# Side-chain swaps in a minibinder against a Streptomyces glycine-rich domain-containing protein

The target is a glycine-rich domain-containing protein from an unclassified Streptomyces.

Target sequence: MPTTDPTTPIKKVDPRKLMDEHLLDRLSTRITADHRHMEHEYARRIMTETVKFLVAGVKSDGPLSPSETVDIGWHTFILHTADYAEFCDRVAGYFIHHNPEYLDRKTHGGPKNVRQRTLDAITAAGFEVDLPLWPAVADCHQCHAGCHDSPK

Starting binder sequence: SKEAARIRAARRLARRAERAIRRGASREEIKERLFNFLVRAMVQVDDEEEIARLMARMEALLKSRGNEALLAYLRELREIYDEFRKEREARQ

The two are predicted to dock like this:
């Protein structure tokens, strides 16, 4: 059995192997229907990242939180309830519930810490993070009016 | 333990695949069950040795039945699994 070779580049696991291509296209099309400015390939990136995020959460011991961008994909997927339930059964063996993200911020050192833990979990699950889909968040309740950590 | 439960779930999926192979289920059904096993193994199970044993058992069953296309598919799944584990080791 080959061992890890430090000179060999780390290969990405293709997350689309965890979701049927027709389903990926349908969800991406739904995203573009709801967000007219968005290109179909960008919506496919969002759904791909959503799959990475959901899989990372199955193995993680701590709470993870989606970015606003990734949450578009998660919300879209949940609304396709039969497909979502089948995916959850396949990757987890149980239904993956959408949890309020504000609890993660307060309990785990604020939105920057939760974001970093989430990105680390995706990497630990064997995926490469699509970083532009994870914009930085403000790390305070007092910095500014626009920084109030409004629950979504 | 959580790992013991995860191993039991993976074993159950492997047995479902094996039963489908033994009863001569369609190629599509067998591929789906092998894929479901792969996904659970990749996502949840840390015990690589146990997963390797389960894959070897399914491979031997497919060889004994002369299922060349399914054997090739299982070997492809094995390569995906091995690459996934290498990436996890490299990141840890």

None of these binders has been made or assayed, so every structure and effect on binding is a prediction.

## Trial 1: arginine 88 to methionine

This swap in the binder's fourth helix is predicted to weaken binding. Arg88 rests against target Ala125 and Gly126, near the similarly charged Lys59. Methionine would remove that repulsion, but the variant cannot be placed reliably on the target, so the cause is unclear. The starting design remains the incumbent, the best so far.

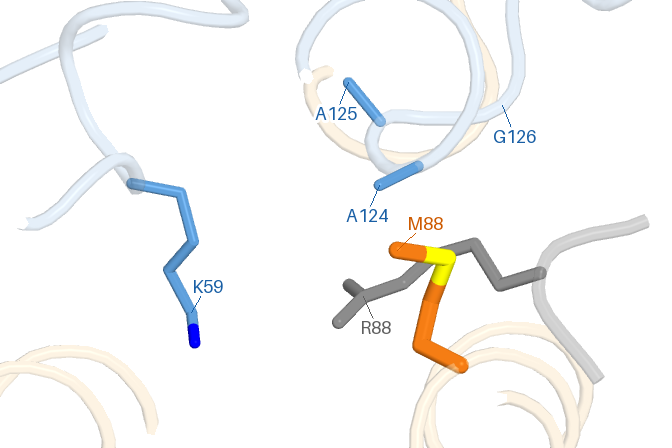
Arginine 88 to methionine, overlaid on the earlier pose near target Lys59, Ala125 and Gly126, with the old side chain gray, the new one orange and target residues blue. Each close-up shows one of several predicted models, with close polar atoms joined by dashes; some don't hold up in repeat predictions, and the text doesn't count them.

## Trial 2: glutamate 32 to aspartate, arginine 40 to alanine, phenylalanine 84 to isoleucine

Together these swaps are predicted to weaken binding, and none is kept. In the incumbent, Glu32 lies near target Glu86, Arg40 hydrogen-bonds to the backbone of target Asp89 and Arg90, and Phe84 touches target Val13. Alanine cannot make those hydrogen bonds, but with three changes and an uncertain pose, no one swap can be blamed.

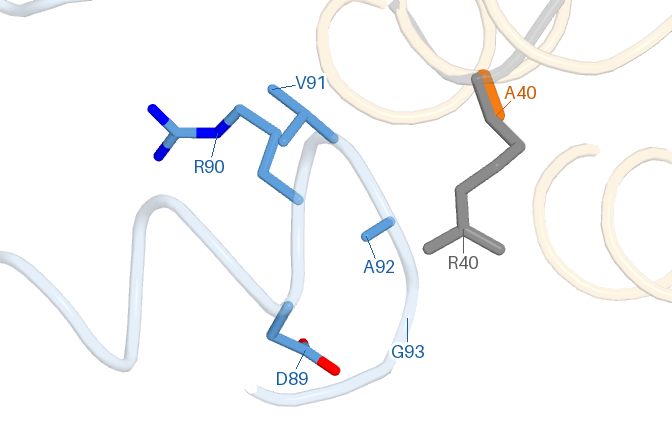
Arginine 40 to alanine, overlaid on the earlier pose beside target Asp89 and Arg90.

## Trial 3: methionine 55 to phenylalanine

Weaker binding is predicted for this swap in helix 3, and the incumbent stands. Binder Met55 has no lasting contact with the target and the variant has no dependable pose, so contacts do not explain the result.

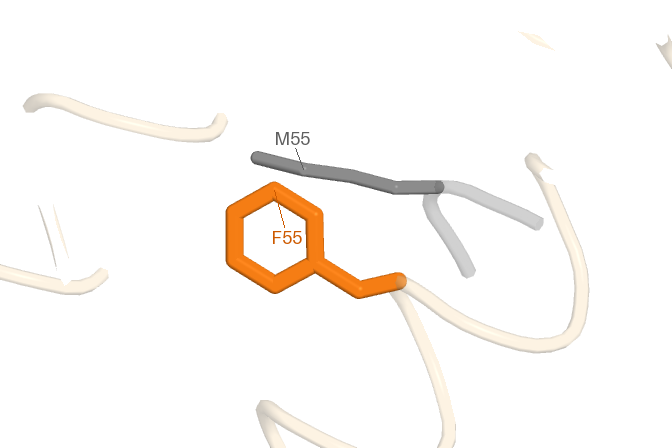
Methionine 55 to phenylalanine, with no target residue close enough to show.

## Trial 4: arginine 6 to threonine

This helix 1 swap is predicted to weaken binding and is dropped. Binder Arg6 lies against target Lys59 despite their shared positive charge. The shorter threonine may give up useful contact, though the variant's placement is too uncertain to tell.

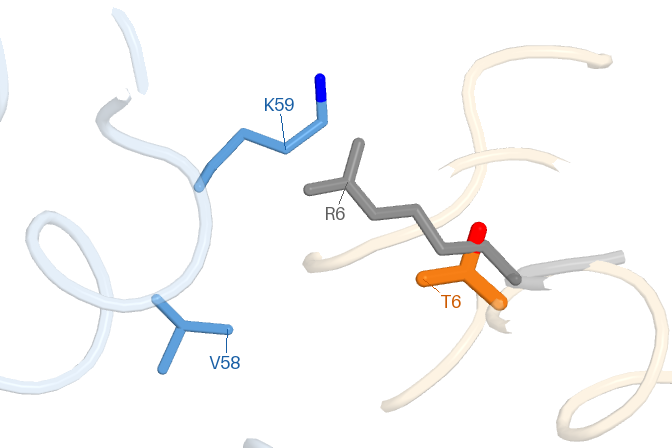
Arginine 6 to threonine, overlaid on the earlier pose near target Val58 and Lys59.

## Trial 5: isoleucine 80 to tryptophan, glutamate 87 to alanine

The two helix 4 swaps are predicted to strengthen binding greatly, giving a new incumbent. Binder Ile80 makes no steady contact, whereas Trp80 reaches target Lys17 and Leu18, whose aliphatic portions suit a broad ring. Position 87 stays marginal, grazing target Lys12 and Val13 before and Gly126 after. Binder Phe84 also gains contact with target Phe127, while binder Arg6 stops resting on target Lys59. Tryptophan is a plausible source of the gain, but its share is not isolated.

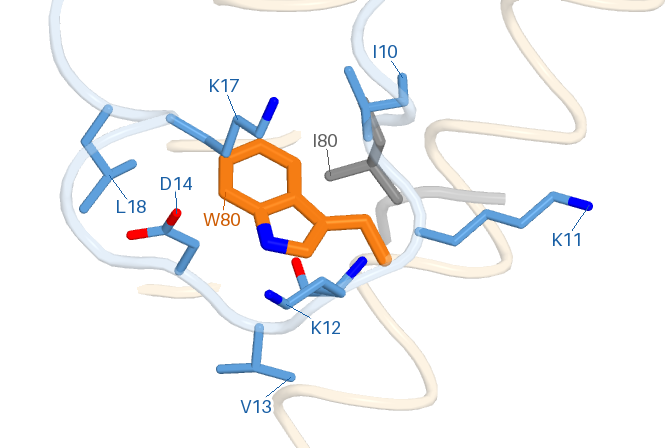
Isoleucine 80 to tryptophan, with target Val13, Lys17 and Leu18.

## Trial 6: arginine 40 to glutamate

Reversing this charge in helix 2 is predicted to weaken binding severely, so binder Arg40 stays. It donates hydrogen bonds to the backbone of target Asp89 and Arg90, which neither glutamate nor the earlier alanine side chain can do. That loss is a likely cause, although the variant has no reliable pose to inspect.

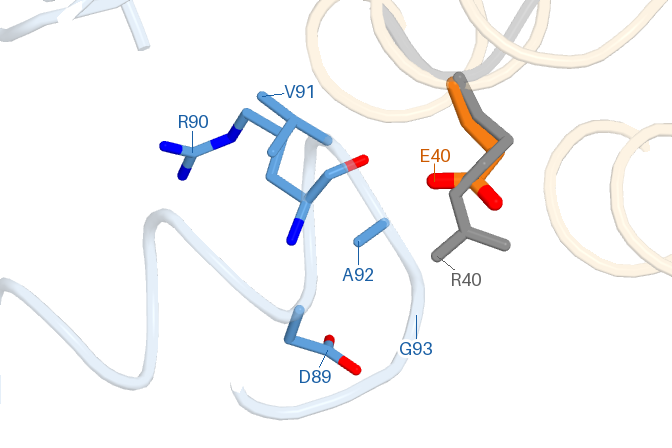
Arginine 40 to glutamate, overlaid on the earlier pose beside target Asp89 and Arg90.

## Trial 7: arginine 91 to alanine

This swap near the end of helix 4 is predicted to strengthen binding and is carried forward. Binder Arg91 spreads across target Thr123, Gly126, Phe127 and Glu128, while alanine sits against Thr123 and Ala124. Binder Arg6 also settles back onto target Lys59. A compact, helix-favoring residue may fit here at less cost than a long, flexible one.

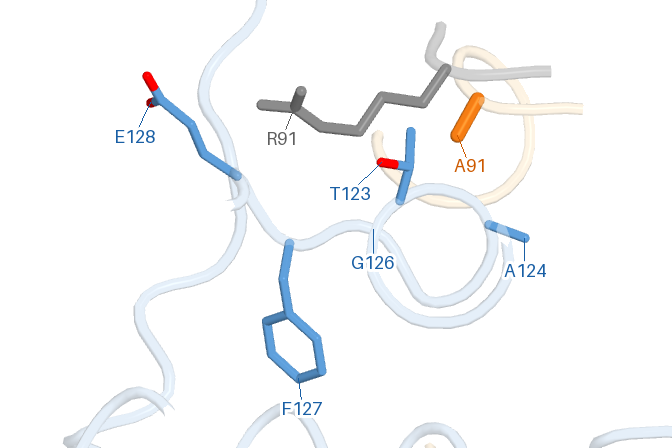
Arginine 91 to alanine, with target Thr123, Ala124 and Phe127.

## Trial 8: arginine 88 to methionine

On the present incumbent, this swap is predicted to weaken binding sharply and is rejected. Binder Arg88 touches target Ala125, but methionine lies against Lys59 instead. That target lysine gains a backbone hydrogen bond with binder Val43, while losing its contact with binder Arg6 and its salt bridge with binder Asp46. In this setting the exchange appears unfavorable.

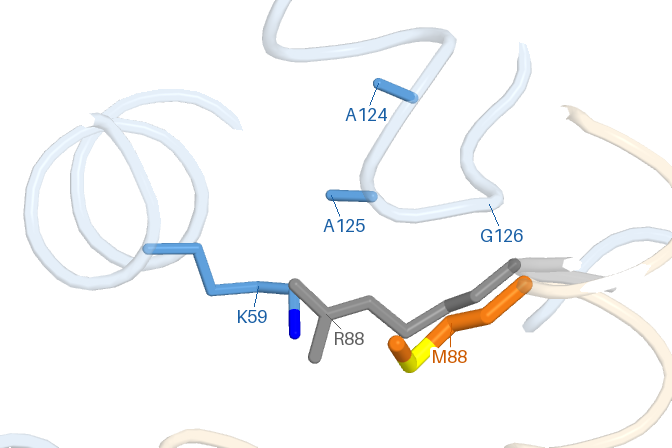
Arginine 88 to methionine, with target Lys59 and Ala125.

## Trial 9: phenylalanine 84 to isoleucine

Much weaker binding is predicted for this helix 4 swap, leaving the incumbent in place. Both side chains meet target Val13. Elsewhere, binder Met42 gains target Leu18 and binder Arg6 leaves target Lys59. The contacts do not clearly account for so large a loss.

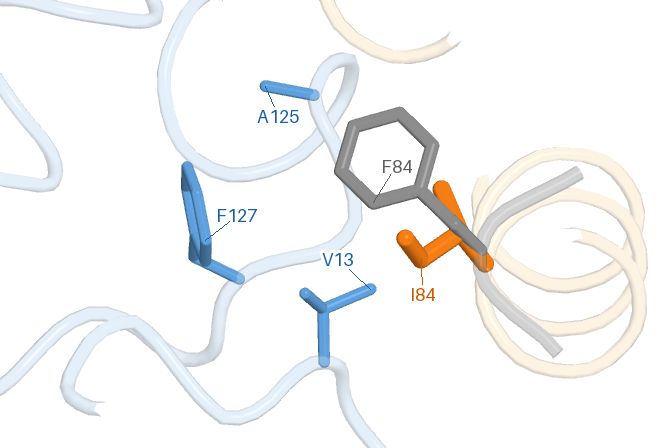
Phenylalanine 84 to isoleucine, with target Val13, Ala125 and Phe127.

## Trial 10: leucine 38 to methionine, tryptophan 80 to aspartate, arginine 88 to methionine

This combination is predicted to strengthen binding and becomes the incumbent. Binder Asp80 gives up target Leu18 but stays against Lys17, now forming a salt bridge with it. Binder Met88 touches target Ala125 as arginine does, and position 38 in helix 2 makes no steady contact either way. Binder Phe35 gains target Lys17 and Leu18, the surface tryptophan covers in the previous design.

Target Lys59 again trades binder Arg6 and Asp46 for the backbone hydrogen bond with Val43, so that exchange alone cannot explain trial 8. The accompanying swaps seem either to outweigh the cost of Met88 or to alter its fit.

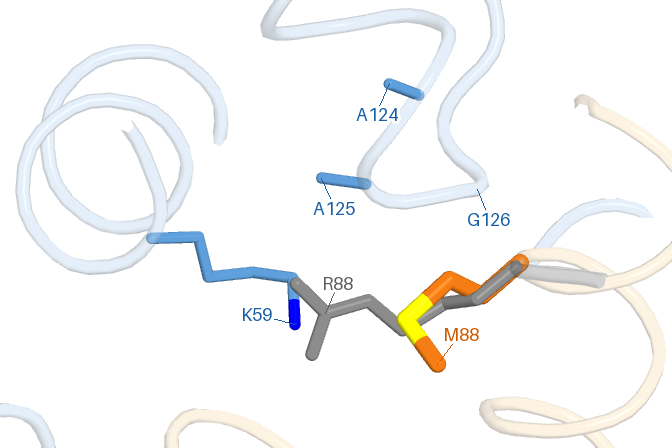
Arginine 88 to methionine, with target Lys59, Ala124 and Ala125.

## Trial 11: phenylalanine 84 to isoleucine

The swap is now predicted to strengthen binding, and it joins the incumbent. Binder Phe84 touches target Val13 and Phe127, and isoleucine keeps only Val13. Binder Val43 and Met88 close onto target Lys59, giving up target Val91 and Ala125 respectively. Perhaps the smaller side chain lets the helices settle differently. The contrast with trial 9 shows that its predicted value depends on the swaps at positions 38, 80 and 88, taken as a group.

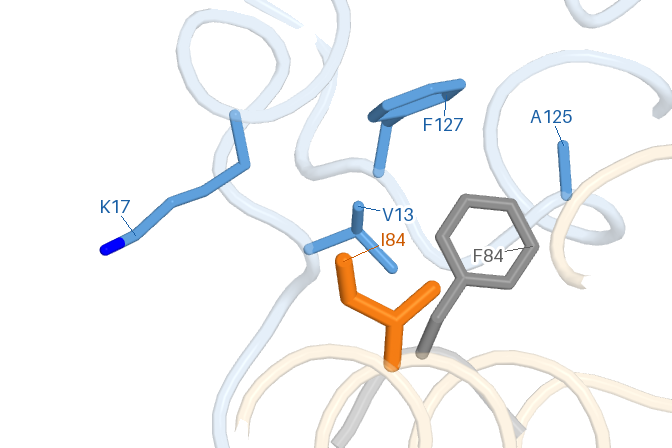
Phenylalanine 84 to isoleucine, with target Val13, Lys17 and Phe127.

## Trial 12: arginine 85 to alanine

Trimming this helix 4 side chain is predicted to weaken binding greatly, so binder Arg85 is retained. It sits near the positive charge of target Lys59, yet removing the apparent repulsion leaves no well-defined complex. The contacts offer no explanation.

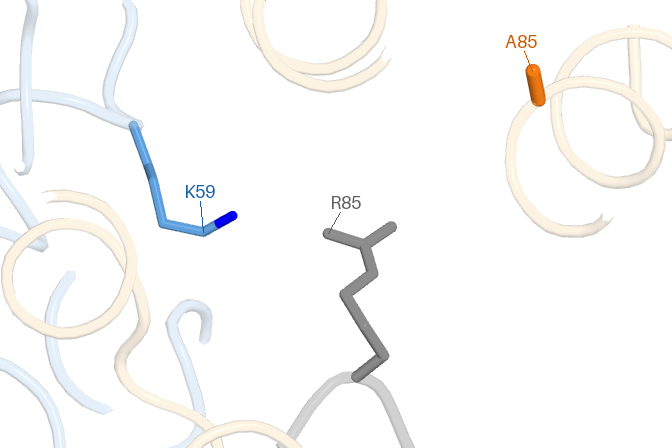
Arginine 85 to alanine, overlaid on the earlier pose near target Lys59.

## Trial 13: arginine 15 to glutamate, alanine 52 to glutamate, methionine 55 to phenylalanine

These swaps in helices 1 and 3 are predicted to weaken binding markedly and are discarded. None of the positions holds a target contact before or after. Among several shifts elsewhere, binder Phe35 loses target Met19, and binder Val43 trades its packing against target Lys59 for target Val91. The effect is presumably indirect, through the binder's shape or charge.

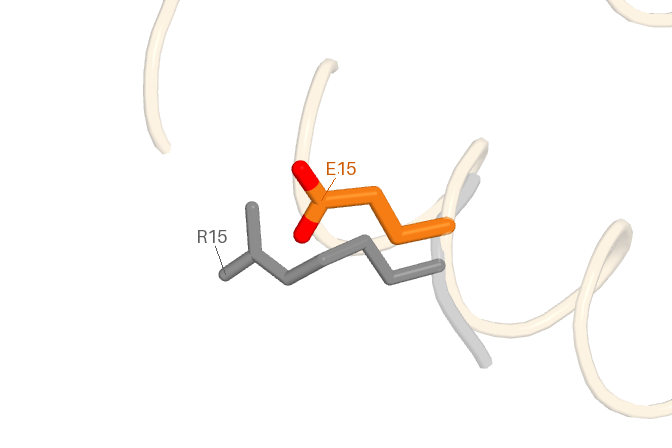
Arginine 15 to glutamate, with no target residue near enough to draw.

## Trial 14: isoleucine 7 to valine, glutamate 32 to lysine, methionine 55 to phenylalanine

The prediction is for far weaker binding, and the incumbent holds. Binder Lys32 in helix 2 removes the like-charge pairing with target Glu86 but only grazes it, while positions 7 and 55 stay off the interface. As in trial 13, binder Phe35 loses target Met19 and binder Met42 gains target Leu18. The shared Phe55 is a reasonable suspect, since it is also unfavorable alone.

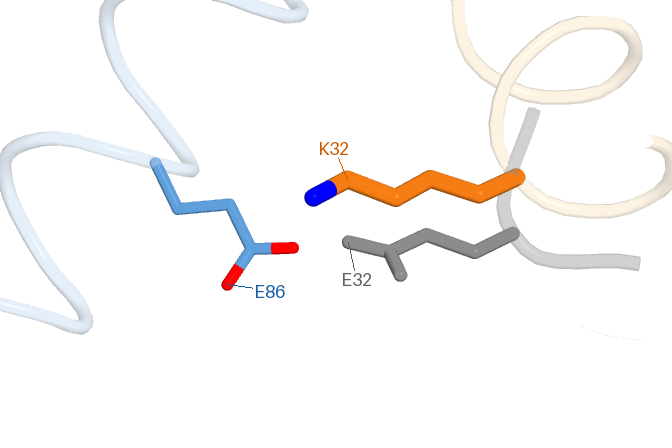
Glutamate 32 to lysine, with target Glu86.

## Trial 15: glutamate 32 to arginine, lysine 86 to glutamate, methionine 88 to arginine

Predicted binding is essentially unchanged, so the swaps are not adopted. Binder Arg32 only brushes target Glu86, and binder position 86 loses its faint contact with target Thr3 and Ile10. Binder Arg88 leaves target Lys59 to rest on Ala125 and hydrogen-bond to its backbone. Target Lys59 regains binder Arg6 but loses binder Val43, so gains and losses may cancel.

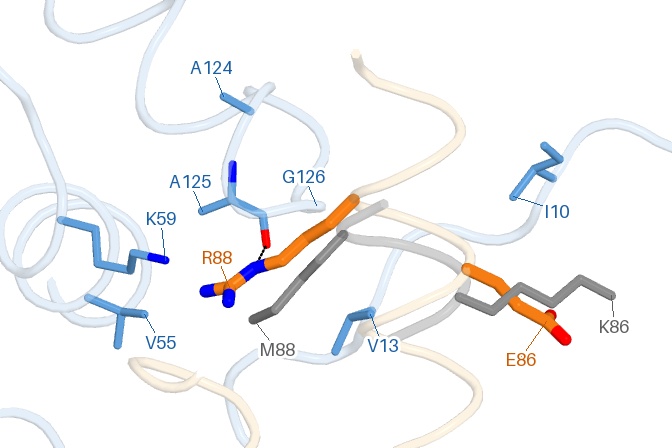
Methionine 88 to arginine and lysine 86 to glutamate, with target Ile10, Lys59 and Ala125.

## Trial 16: aspartate 80 to serine

This swap is predicted to weaken binding substantially and is not kept. Binder Asp80 lies against target Lys17 in a salt bridge, whereas the short, neutral serine scarcely reaches it. Engaging Lys17 appears to matter: tryptophan and aspartate both do so, while isoleucine and serine make little or no contact.

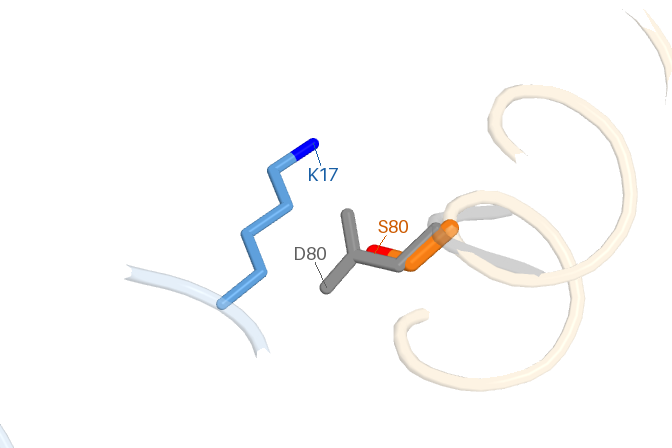
Aspartate 80 to serine, with target Lys17.

## Trial 17: glutamate 32 to lysine, alanine 52 to glutamate, arginine 78 to glutamine

These swaps are predicted to leave binding about level, and the incumbent stays. Binder Lys32 forms a salt bridge with target Glu86, while positions 52 and 78 remain out of contact. Binder Arg12 and Arg16 pair with target Asp89, and binder Asn36 hydrogen-bonds to target Glu86. However, binder Arg40 loses its hydrogen bonds to the target backbone and binder Val39 loses target Val91, which may offset the new pairs.

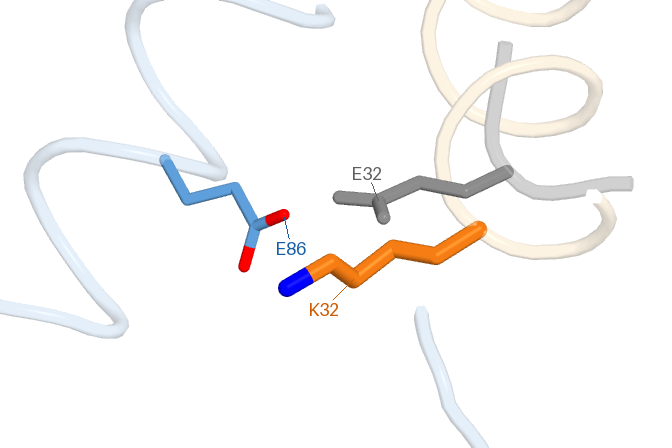
Glutamate 32 to lysine, beside target Glu86.

## Trial 18: methionine 42 to tyrosine

Tyrosine at this helix 2 position is predicted to weaken binding greatly and is set aside. Binder Met42 just skims target Leu18 and Lys59, whereas the ring presses on Leu18. Binder Val43 shifts its packing from target Lys59 to target Val91, and binder Arg85 no longer lies near Lys59. The added bulk may disturb the fit of its neighbors.

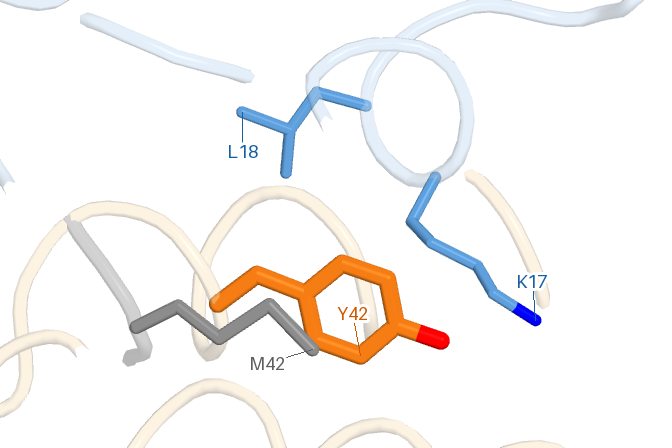
Methionine 42 to tyrosine, with target Lys17 and Leu18.

## The final design

The best design is the incumbent from trial 11, predicted to bind far more strongly than the start. It differs from the start at Met38, Asp80, Ile84, Ala87, Met88 and Ala91.

Final binder sequence: SKEAARIRAARRLARRAERAIRRGASREEIKERLFNFMVRAMVQVDDEEEIARLMARMEALLKSRGNEALLAYLRELREDYDEIRKAMEAAQ

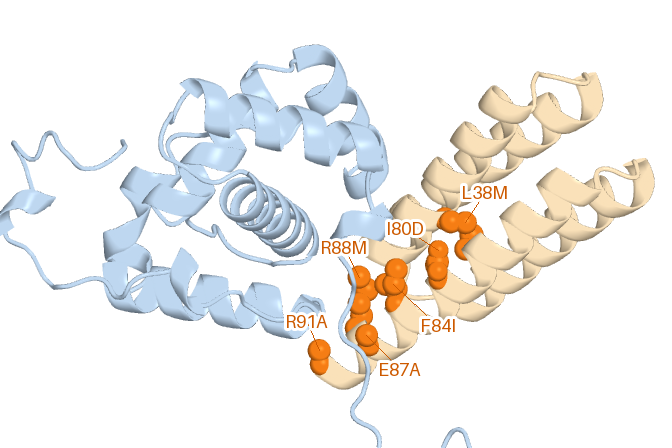
The final complex, with the target pale blue, the binder pale orange and side chains that differ from the start as orange spheres.

## What this target wants from a binder

The predictions favor an interface carried by helices 2 and 4. Helix 2 supplies hydrophobic side chains: Phe35 against target Lys17, Leu18, Met19 and Arg90; Val39 against target Leu18, Arg90 and Val91; and Val43 against target Val55, Val58 and Lys59. Beside them, binder Arg40 and Gln44 hydrogen-bond to the target backbone. Of these five positions only 40 is varied, and arginine is preferred there.

On helix 4, the predictions favor a side chain at 80 that engages target Lys17, such as aspartate, along with arginine at 85 and a small residue at 91. Binder Glu83 adds a salt bridge to target Lys11. Position 84 offers a hydrophobic group to target Val13, but the choice of phenylalanine or isoleucine depends on the rest of the binder, as does that of arginine or methionine at 88.

The predictions disfavor tyrosine at binder position 42, phenylalanine at 55, glutamate at 40 and serine at 80. They also caution against removing a charge merely because a like charge is near: threonine at 6 and alanine at 85 both weaken predicted binding, and no combination that reverses the charge at 32 improves it.